Tuning a minibinder against a PTS EIIB protein

The target is a PTS EIIB type-3 domain-containing protein from Coprobacillaceae: MNLLKILICCGGGFSSSYVTTRMQKQIKENHLENQVQIDFSPFSLMHEVIDQYDVVMCCPHLLMEIKLHFKDTGVPLYVLPPRMYGLMKLTEIVDDAKGVIDIYKQTKQNPVYFPGEENILRVTRINSYRHTHGGKDYGDI

The starting design is a 65-residue minibinder: SITERRLMNMLLPLDDEYLALSKLARRLEKEGGGKRELREVKREMRRLRRIARRIAREMERLEEQ

Modelled complex:
């Protein structure tokens, strides 16, 4: 069984703990415990736990910290679009997490950006990249 | 939902403030400066955590109604 492990990260752990708790309830209610695990961490503690996860999905306010202070973590870091972070729908987060991991495996770029979204603070989508682009793969755009 | 959006709008500024304080605390620890200042920064960080917990509990209670 291939469990997807996602770490949600924000500045204090306050917003990330709230959205993580909400998504953990959805995971339990939909019997997805064997498929996805979602946890949170404040940014200051991220490095202590990061090796336990397949991907870190970060609040937009962490963008500069990630650009300035992170290199070769071995785990892809991804800054979420602002509106997507605000809504945090489980299915969309999982789909973006899978896409981020795929891009990381192919390119080893970190932090990871979907094509055309290098200016993440200007990205307005609320759904995953793939769902927003009609299910197309990242190379078909 | 509207309630979830309001909660996030209250929590995100606290996240920003906590991040700024955590960076200051790290700098003070690394430079070996003012232990009194470090304690005050950490006290403020704890205060933010308490505020955030109260906000999250209250909004969760309202969602259950």
């Amino acid at each position: 069984m291939n469990l997807l492990k996602i770490l949600i990260c924000c500045g204090g752990g306050f917003s990330s703990s709230y959205v993580t708790t909400r998504m953990q309830k959805q995971i339990k209610e939909n019997h997805l415990e064997n498929q996805v695990q979602i946890d949170f961490s404040p940014f200051s503690l991220m490095h202590e736990v990061i090796d336990q996860y397949d991907v870190v999905m970060c609040c937009p306010h962490l963008l500069m910290e990630i650009k300035l202070h992170f290199k070769d973590t071995g785990v892809p870091l991804y800054v979420l679009p602002p509106r997507m972070y605000g809504l945090m729908k489980l299915t969309e987060i999982v789909d973006d997490a899978k896409g981020v991991i795929d891009i990381y495996k192919q390119t080893k770029q970190n932090p990871v950006y979907f094509p055309g979204e290098e200016n993440i603070l200007r990205v307005t989508r609320i759904n995953s990249y793939r769902h927003t682009h009609g299910g197309k793969d990242y190379g078909d755009i | 939902s509207i309630t979830e959006r309001r909660l996030m709008n209250m929590l995100l500024p606290l996240d920003d403030e906590y991040l700024a304080l955590s960076k200051l605390a790290r700098r003070l620890e690394k430079e070996g400066g003012g232990k009194r200042e470090l304690r005050e920064v950490k006290r403020e960080m704890r205060r933010l955590r308490r505020i955030a917990r109260r906000i999250a509990r209250e909004m969760e209670r309202l969602e259950e109604q």

The site centers on a target loop, Gly11 to Gly13, and the helix that follows, bearing Phe14, Ser15 and Tyr18. Around them lie the target's Phe43, His61, Glu65 and Tyr85. The binder meets this surface with two helices.

All structures and binding outcomes here come from a computational model, and none is measured. Each variant is made from, and compared with, the best design so far, called the baseline.

What happens with L12I+K23F, both in the binder's first helix?

Prediction: The variant underperforms in silico, and the baseline stays. Ile12 keeps leucine's contact with target Tyr85 but loses Ser15. Phe23 rests against target Phe43 and Glu65, giving up lysine's salt bridge to the latter, and binder Asp16 loses its hydrogen bond to target His61. Either mutation could be responsible.

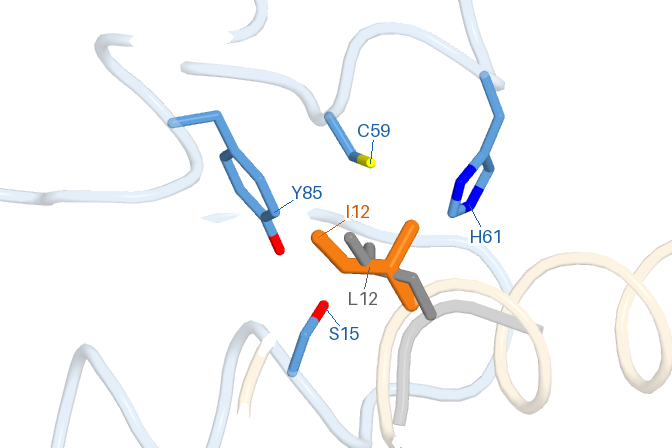
L12I near target Ser15, His61 and Tyr85, with the old side chain gray, the new one orange and target residues blue. Each close-up shows one of several predicted models, with close polar atoms joined by dashes; the description keeps to bonds found in a majority of the models.

How does M8F, in the first helix, fare?

Prediction: Modelled binding is improved, and this becomes the baseline. Phe8 keeps methionine's contacts with target Ser15, Tyr18, Val19 and Tyr85 and also reaches Gly86. A broad, rigid ring probably fills this largely hydrophobic pocket better than a flexible chain.

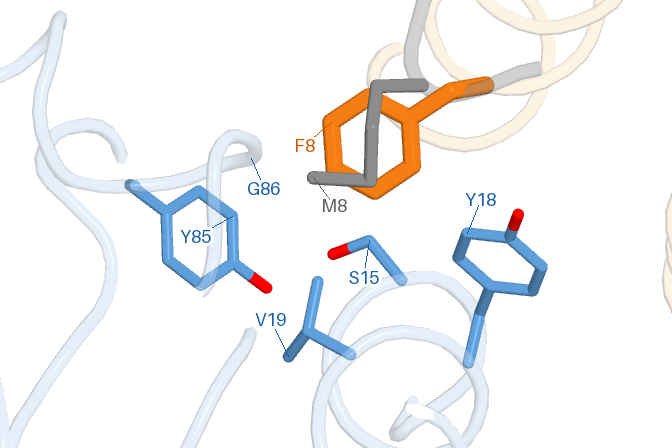
M8F among target Ser15, Tyr18, Val19, Tyr85 and Gly86.

What about L12V, one turn along?

Prediction: The design is less likely to bind, by the model, so Leu12 stays. Leucine now only grazes target Ser15, His61 and Tyr85, and valine retains just a faint contact with His61. Valine and isoleucine both branch close to the backbone, which may suit this helical position poorly.

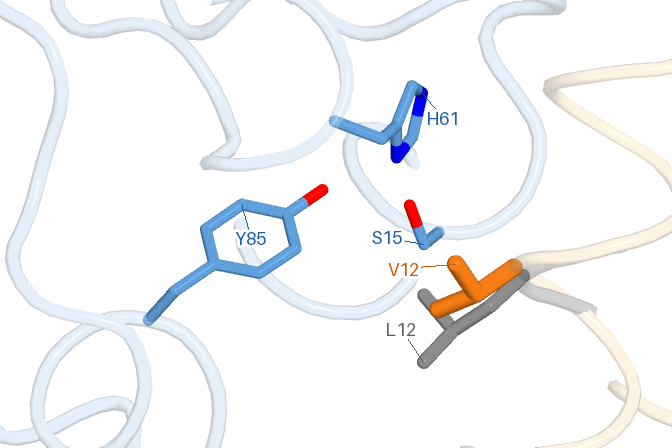
L12V beside target Ser15, His61 and Tyr85.

Moving to the second helix, what does A52V+E63K do?

Prediction: Computed binding is sharply reduced, and the pair is dropped. In the baseline, Ala52 lies against target Phe14 and Glu63 forms a salt bridge with target Lys25. The model cannot place the variant reliably. Valine might crowd the ring, or the new lysine might repel Lys25, but the effects cannot be separated.

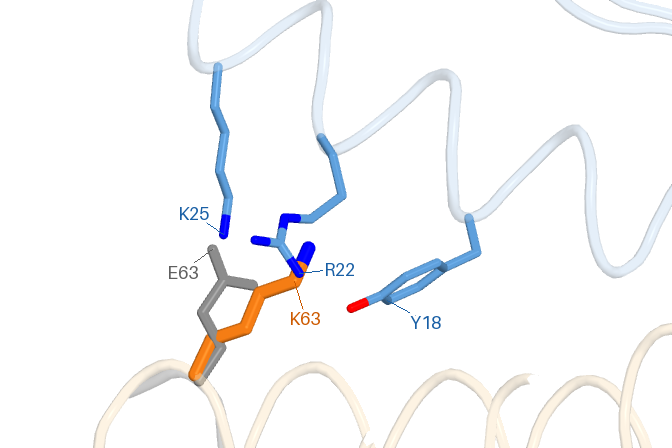
E63K overlaid on the baseline pose, with target Tyr18, Arg22 and Lys25.

What follows from L19F+A56K, one mutation in each helix?

Prediction: This variant outperforms the baseline in silico, and both mutations carry forward. Phe19 meets target Gly11, Phe43 and Glu65, as leucine does, but offers Phe43 an aromatic partner. Where Ala56 makes no lasting contact, the longer Lys56 hydrogen-bonds to target Ser17 and lies against target Tyr18. Either or both could supply the gain.

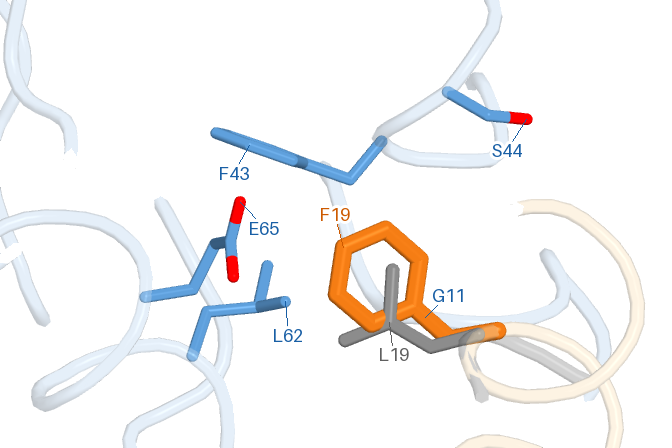
L19F with target Gly11, Phe43, Leu62 and Glu65.

How does the first helix take E4V+L12Q?

Prediction: Expected binding is essentially unchanged, and the baseline stands. Glu4's hydrogen bond to target Tyr18 gives way to a glancing contact from valine, while Gln12 leans on target His61 just as Leu12 now does. Glutamine is unbranched near the backbone, so its tolerance fits the earlier reading of position 12.

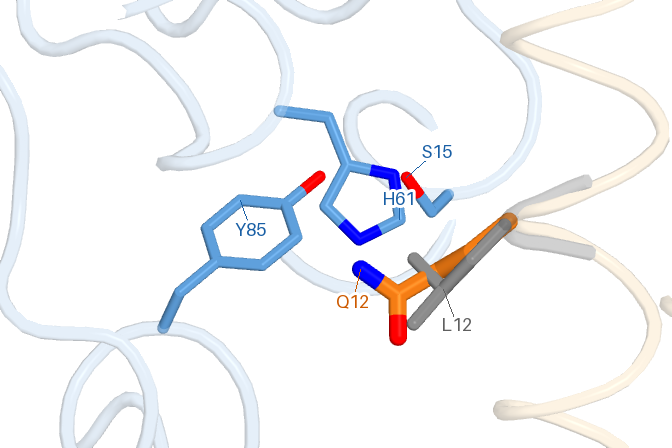
L12Q beside target Ser15, His61 and Tyr85.

And if the combination is E4V+E60L?

Prediction: The pair is predicted to be helpful and joins the baseline. Val4 again only brushes target Tyr18. In the second helix, Glu60 has no stable partner, whereas Leu60 settles against target Tyr18 and Thr21. Binder Lys56 gains a hydrogen bond to that threonine, though binder Glu63 loses its salt bridge to target Lys25. The added hydrophobic packing is a plausible cause, but E60L is not tested alone.

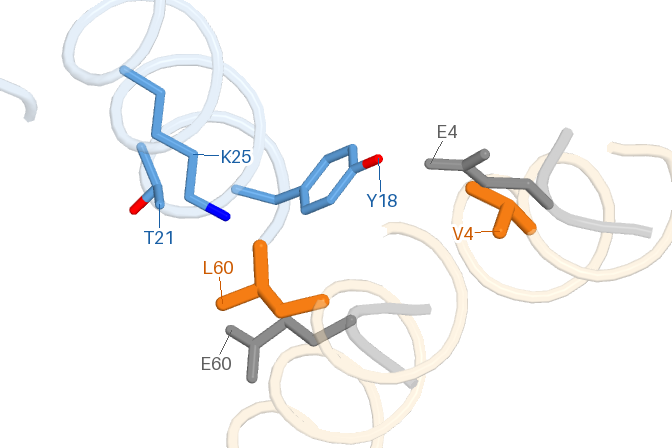
E4V+E60L with target Tyr18, Thr21 and Lys25.

What should we expect from R49F+A52M in the second helix?

Prediction: It underperforms badly in silico and is set aside. Both positions touch target Phe14 before and after. However, binder Leu14 loses that ring, and binder Asp15 loses its contact with target Gly11 and its backbone-to-backbone hydrogen bond with Gly12. New contacts form with target His61 and Tyr85, so the altered bulk may be shifting the binder away from the loop.

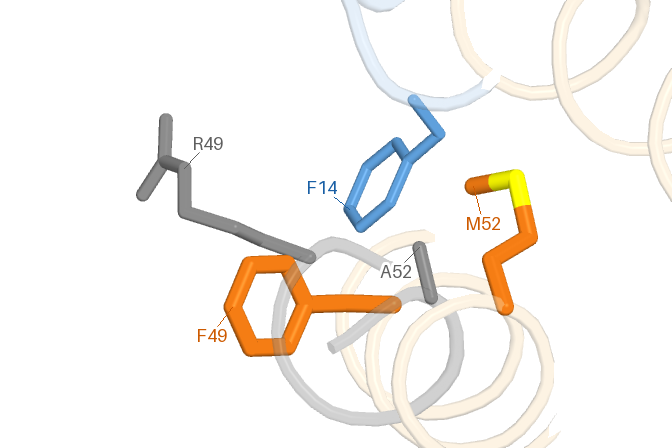
R49F+A52M around target Phe14.

Where does K56E+E64D, in the same helix, lead?

Prediction: Modelled binding is reduced, so neither is kept. Glu56 preserves the hydrogen bond to target Ser17 and the contact with target Tyr18, but loses the bond to Thr21. Asp64 forms a salt bridge with target Lys25, which Glu64 scarcely reaches. That bridge apparently cannot offset the pair's costs, perhaps including the lost hydrogen bond.

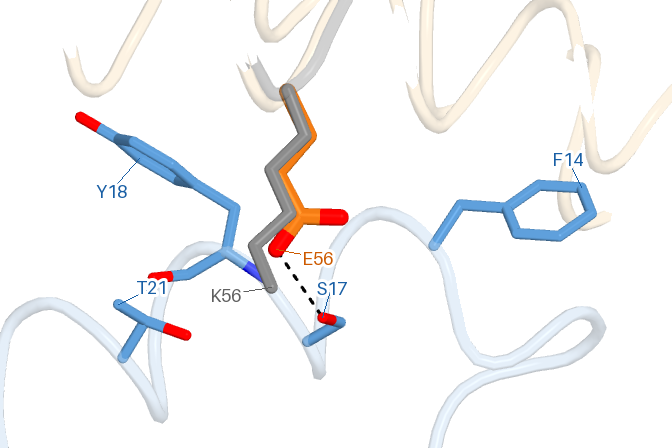
K56E with target Phe14, Ser17, Tyr18 and Thr21.

What is the effect of S22T+M59A, spanning both helices?

Prediction: The pair is harmless in the model, though it is not adopted. Serine and threonine at position 22 both merely skim target Ser44, and Ala59 still touches target Tyr18 as methionine does. Neither change seems to disturb much.

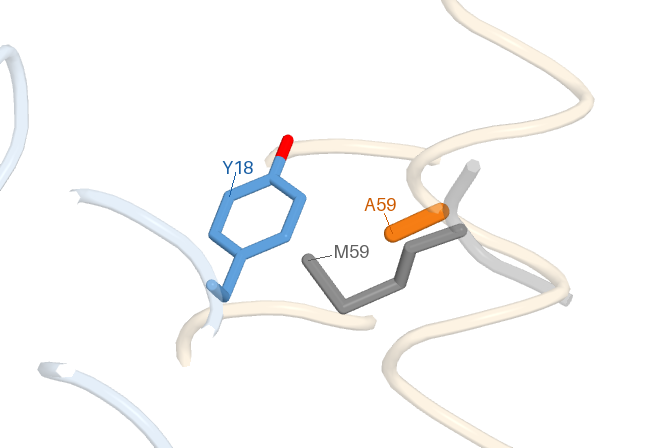
M59A next to target Tyr18.

Back in the first helix, what does F19T do?

Prediction: The variant is far less likely to bind, by the model, and Phe19 stays. Threonine keeps the contact with target Glu65 but loses Gly11 and Phe43. Binder Asp15 also rearranges, trading its backbone-to-backbone bond with target Gly12 for a hydrogen bond to Gly13. A small polar side chain seems unable to cover this patch.

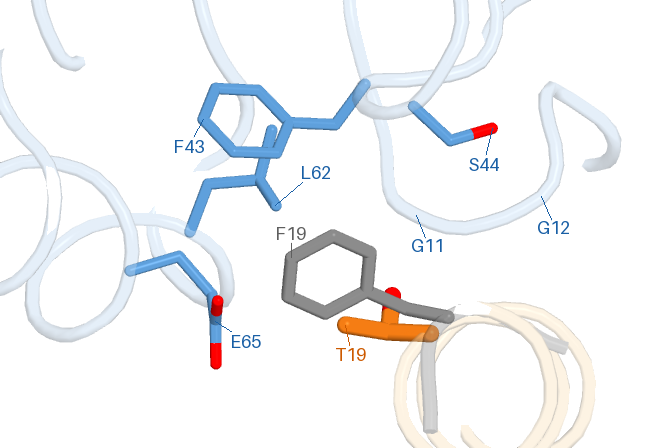
F19T with target Gly11, Gly12, Phe43 and Glu65.

What about Y18M, one residue earlier?

Prediction: Computed binding is about the same, and the baseline keeps its tyrosine. Methionine covers target Gly12 and Phe14 just as binder Tyr18 does. This suggests that a long side chain can do the job without a ring or hydroxyl.

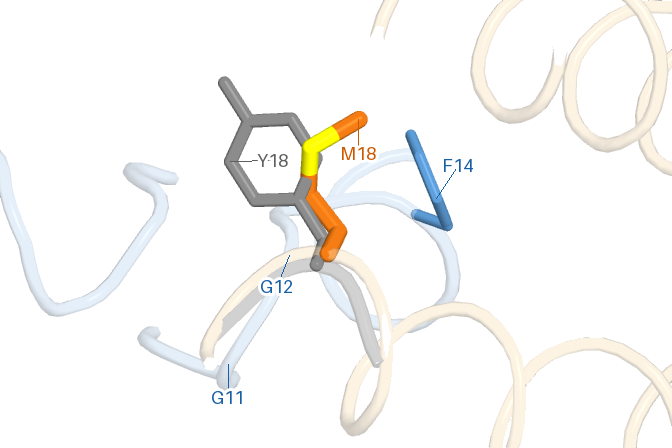
Y18M beside target Gly11, Gly12 and Phe14.

How does F19V compare with the baseline?

Prediction: It is predicted to be very harmful and is discarded. Valine touches target Gly11 and Glu65 but misses Phe43. Binder Asp15 again loses its backbone-to-backbone bond with target Gly12, and binder Asp16 loses its bond to target His61. Leucine and phenylalanine reach Phe43 while threonine and valine do not, so reach appears to matter beyond hydrophobicity alone.

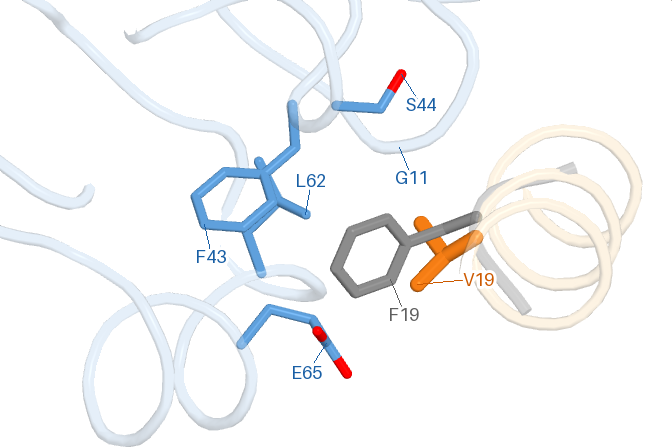
F19V with target Gly11, Phe43, Leu62 and Glu65.

What comes of D15L, midway along the first helix?

Prediction: Expected binding falls steeply, so Asp15 remains. The aspartate nestles against target Cys10, Gly11, Gly12 and Phe14, hydrogen-bonding to the backbone of Gly12, Phe14 and Ser15 and to the Ser15 side chain. With leucine, the model finds no dependable arrangement. The loop's backbone NH groups probably cradle the negative carboxylate, which a hydrocarbon cannot imitate.

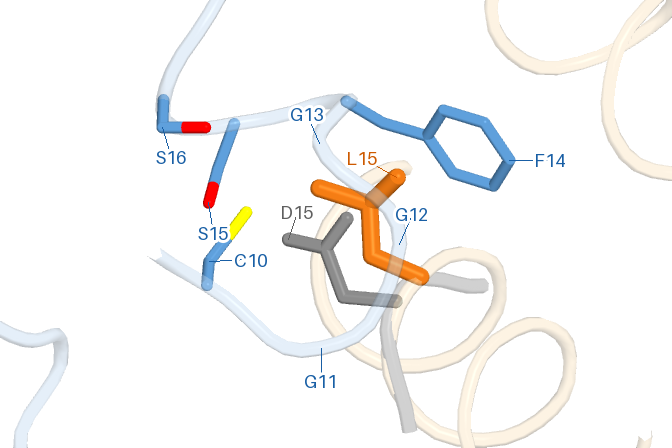
D15L overlaid on the baseline pose, with target Cys10 through Ser16.

And what of D15S+M59Y?

Prediction: This pair underperforms by a wide margin in silico and is dropped. The baseline has Asp15 in the target loop and Met59 on target Tyr18, but the variant's placement is too uncertain to assign contacts. Serine may lack the charge and length the loop needs, although Tyr59 could also contribute.

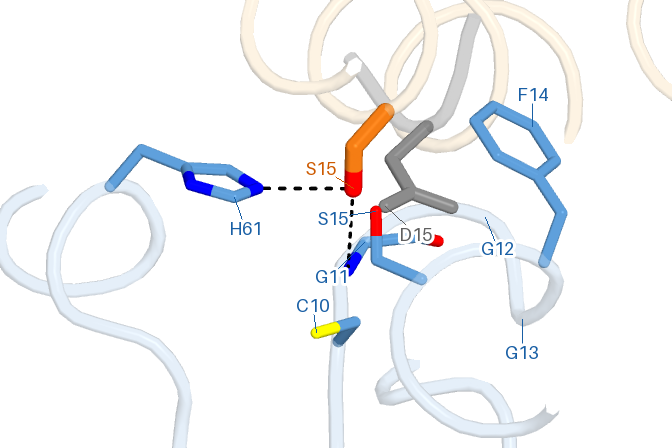
D15S with target Cys10 through Ser15 and His61.

How does L14F+Y18T, in the first helix, turn out?

Prediction: Modelled binding is greatly reduced, and the baseline holds. Binder position 14 still touches target Phe14, and position 18 still touches target Gly12 and Phe14. The losses lie elsewhere: binder Leu48 leaves that ring, and binder Lys56 loses its bond to target Thr21. Reshaping the first helix's surface may displace the second, though neither mutation can be singled out.

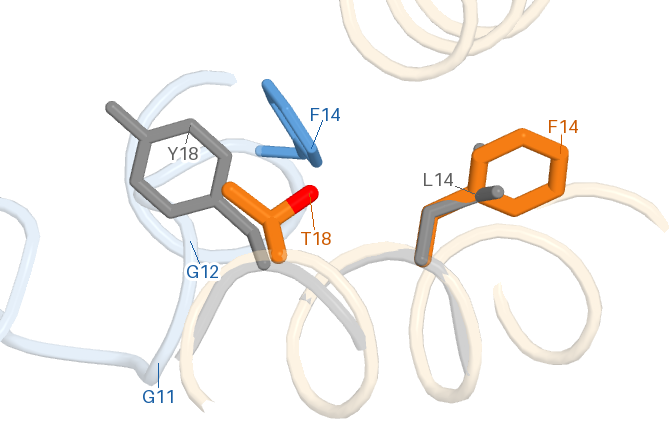
L14F+Y18T around target Gly11, Gly12 and Phe14.

What does M59A do by itself?

Prediction: It performs about level with the baseline in silico and is not carried forward. Alanine keeps the contact with target Tyr18, so most of methionine's length appears dispensable here.

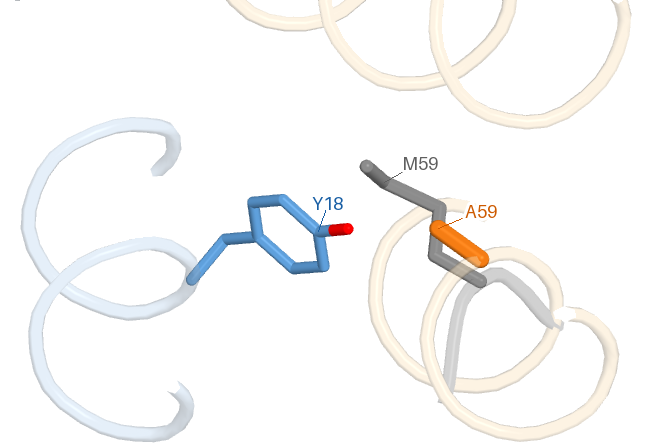
M59A with target Tyr18.

What results from D16F+L60F, which adds a ring to each helix?

Prediction: The model makes this variant less likely to bind, and neither ring is kept. Asp16 hydrogen-bonds to target His61, which Phe16 hardly contacts. Phe60 retains leucine's contacts with target Tyr18 and Thr21, but binder Lys56 loses its bond to Thr21. The missing hydrogen bonds may explain the decline.

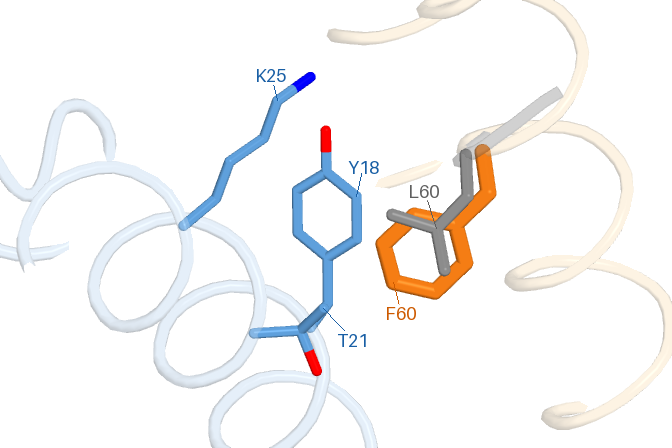
L60F near target Tyr18, Thr21 and Lys25.

How does F8Y+Y18M, in the first helix, fare?

Prediction: The pair is strongly harmful in the model and is rejected. Tyr8 touches target Ser15, Tyr18 and Gly86 but loses Val19 and Tyr85, while Met18 keeps target Gly12 and Phe14. Hydrogen bonds from binder Asp15 to target Gly12 and from binder Asp16 to target His61 are also lost. Since Y18M alone is neutral, suspicion falls on F8Y, whose hydroxyl may fit the pocket poorly, though a joint effect is possible.

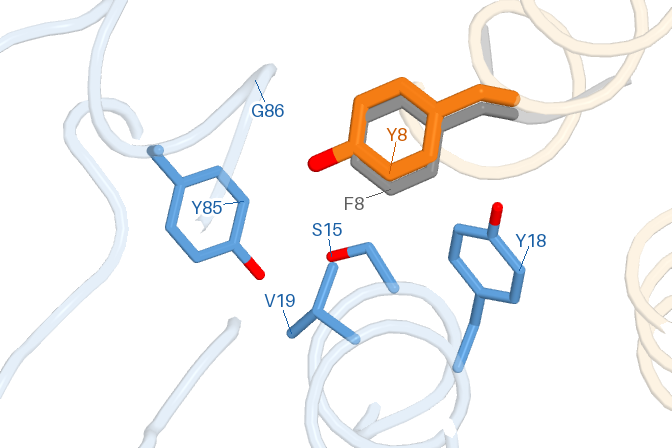
F8Y among target Ser15, Tyr18, Val19, Tyr85 and Gly86.

The best design overall carries E4V+M8F+L19F+A56K+E60L. It far outperforms the starting design in silico, and its interface is predicted with confidence.

Its sequence is: SITVRRLFNMLLPLDDEYFALSKLARRLEKEGGGKRELREVKREMRRLRRIARRIKREMLRLEEQ

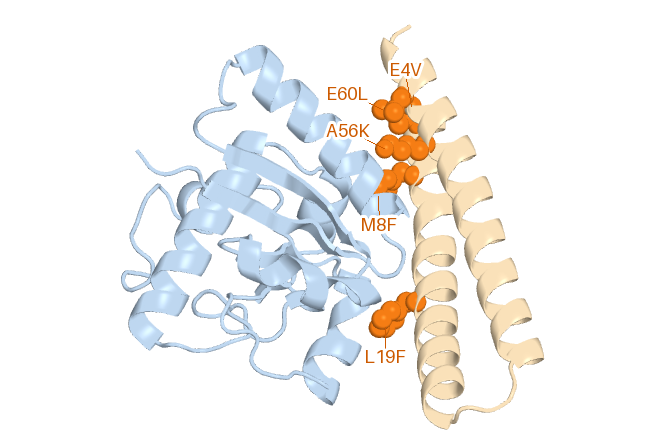
The final complex, with the target pale blue, the binder pale orange and side chains that differ from the start as orange spheres.

What, then, does this target want from a binder? The predictions favor aspartate at binder position 15, hydrogen-bonded into the glycine loop, flanked by two phenylalanines: Phe8 against target Val19 and Tyr85, and Phe19 against target Phe43. Target Phe14 is enclosed by binder Leu11, Leu14, Tyr18, Leu48, Arg49 and Ala52, with methionine an acceptable substitute at 18. Lys56 and Leu60, each introduced as part of a pair, add hydrogen bonding and hydrophobic packing along target Ser17, Tyr18 and Thr21. At the edge, the favored design keeps Asp16 on target His61 and Lys23 on target Glu65, while position 59 tolerates alanine.

The predictions argue against removing the carboxylate at binder position 15, shortening 19, or branching near the backbone at 12, and probably against a hydroxyl on the ring at 8. Paired mutations also counsel caution about enlarging Ala52, otherwise reshaping the enclosure around target Phe14, or reversing the charge at binder position 56 or 63.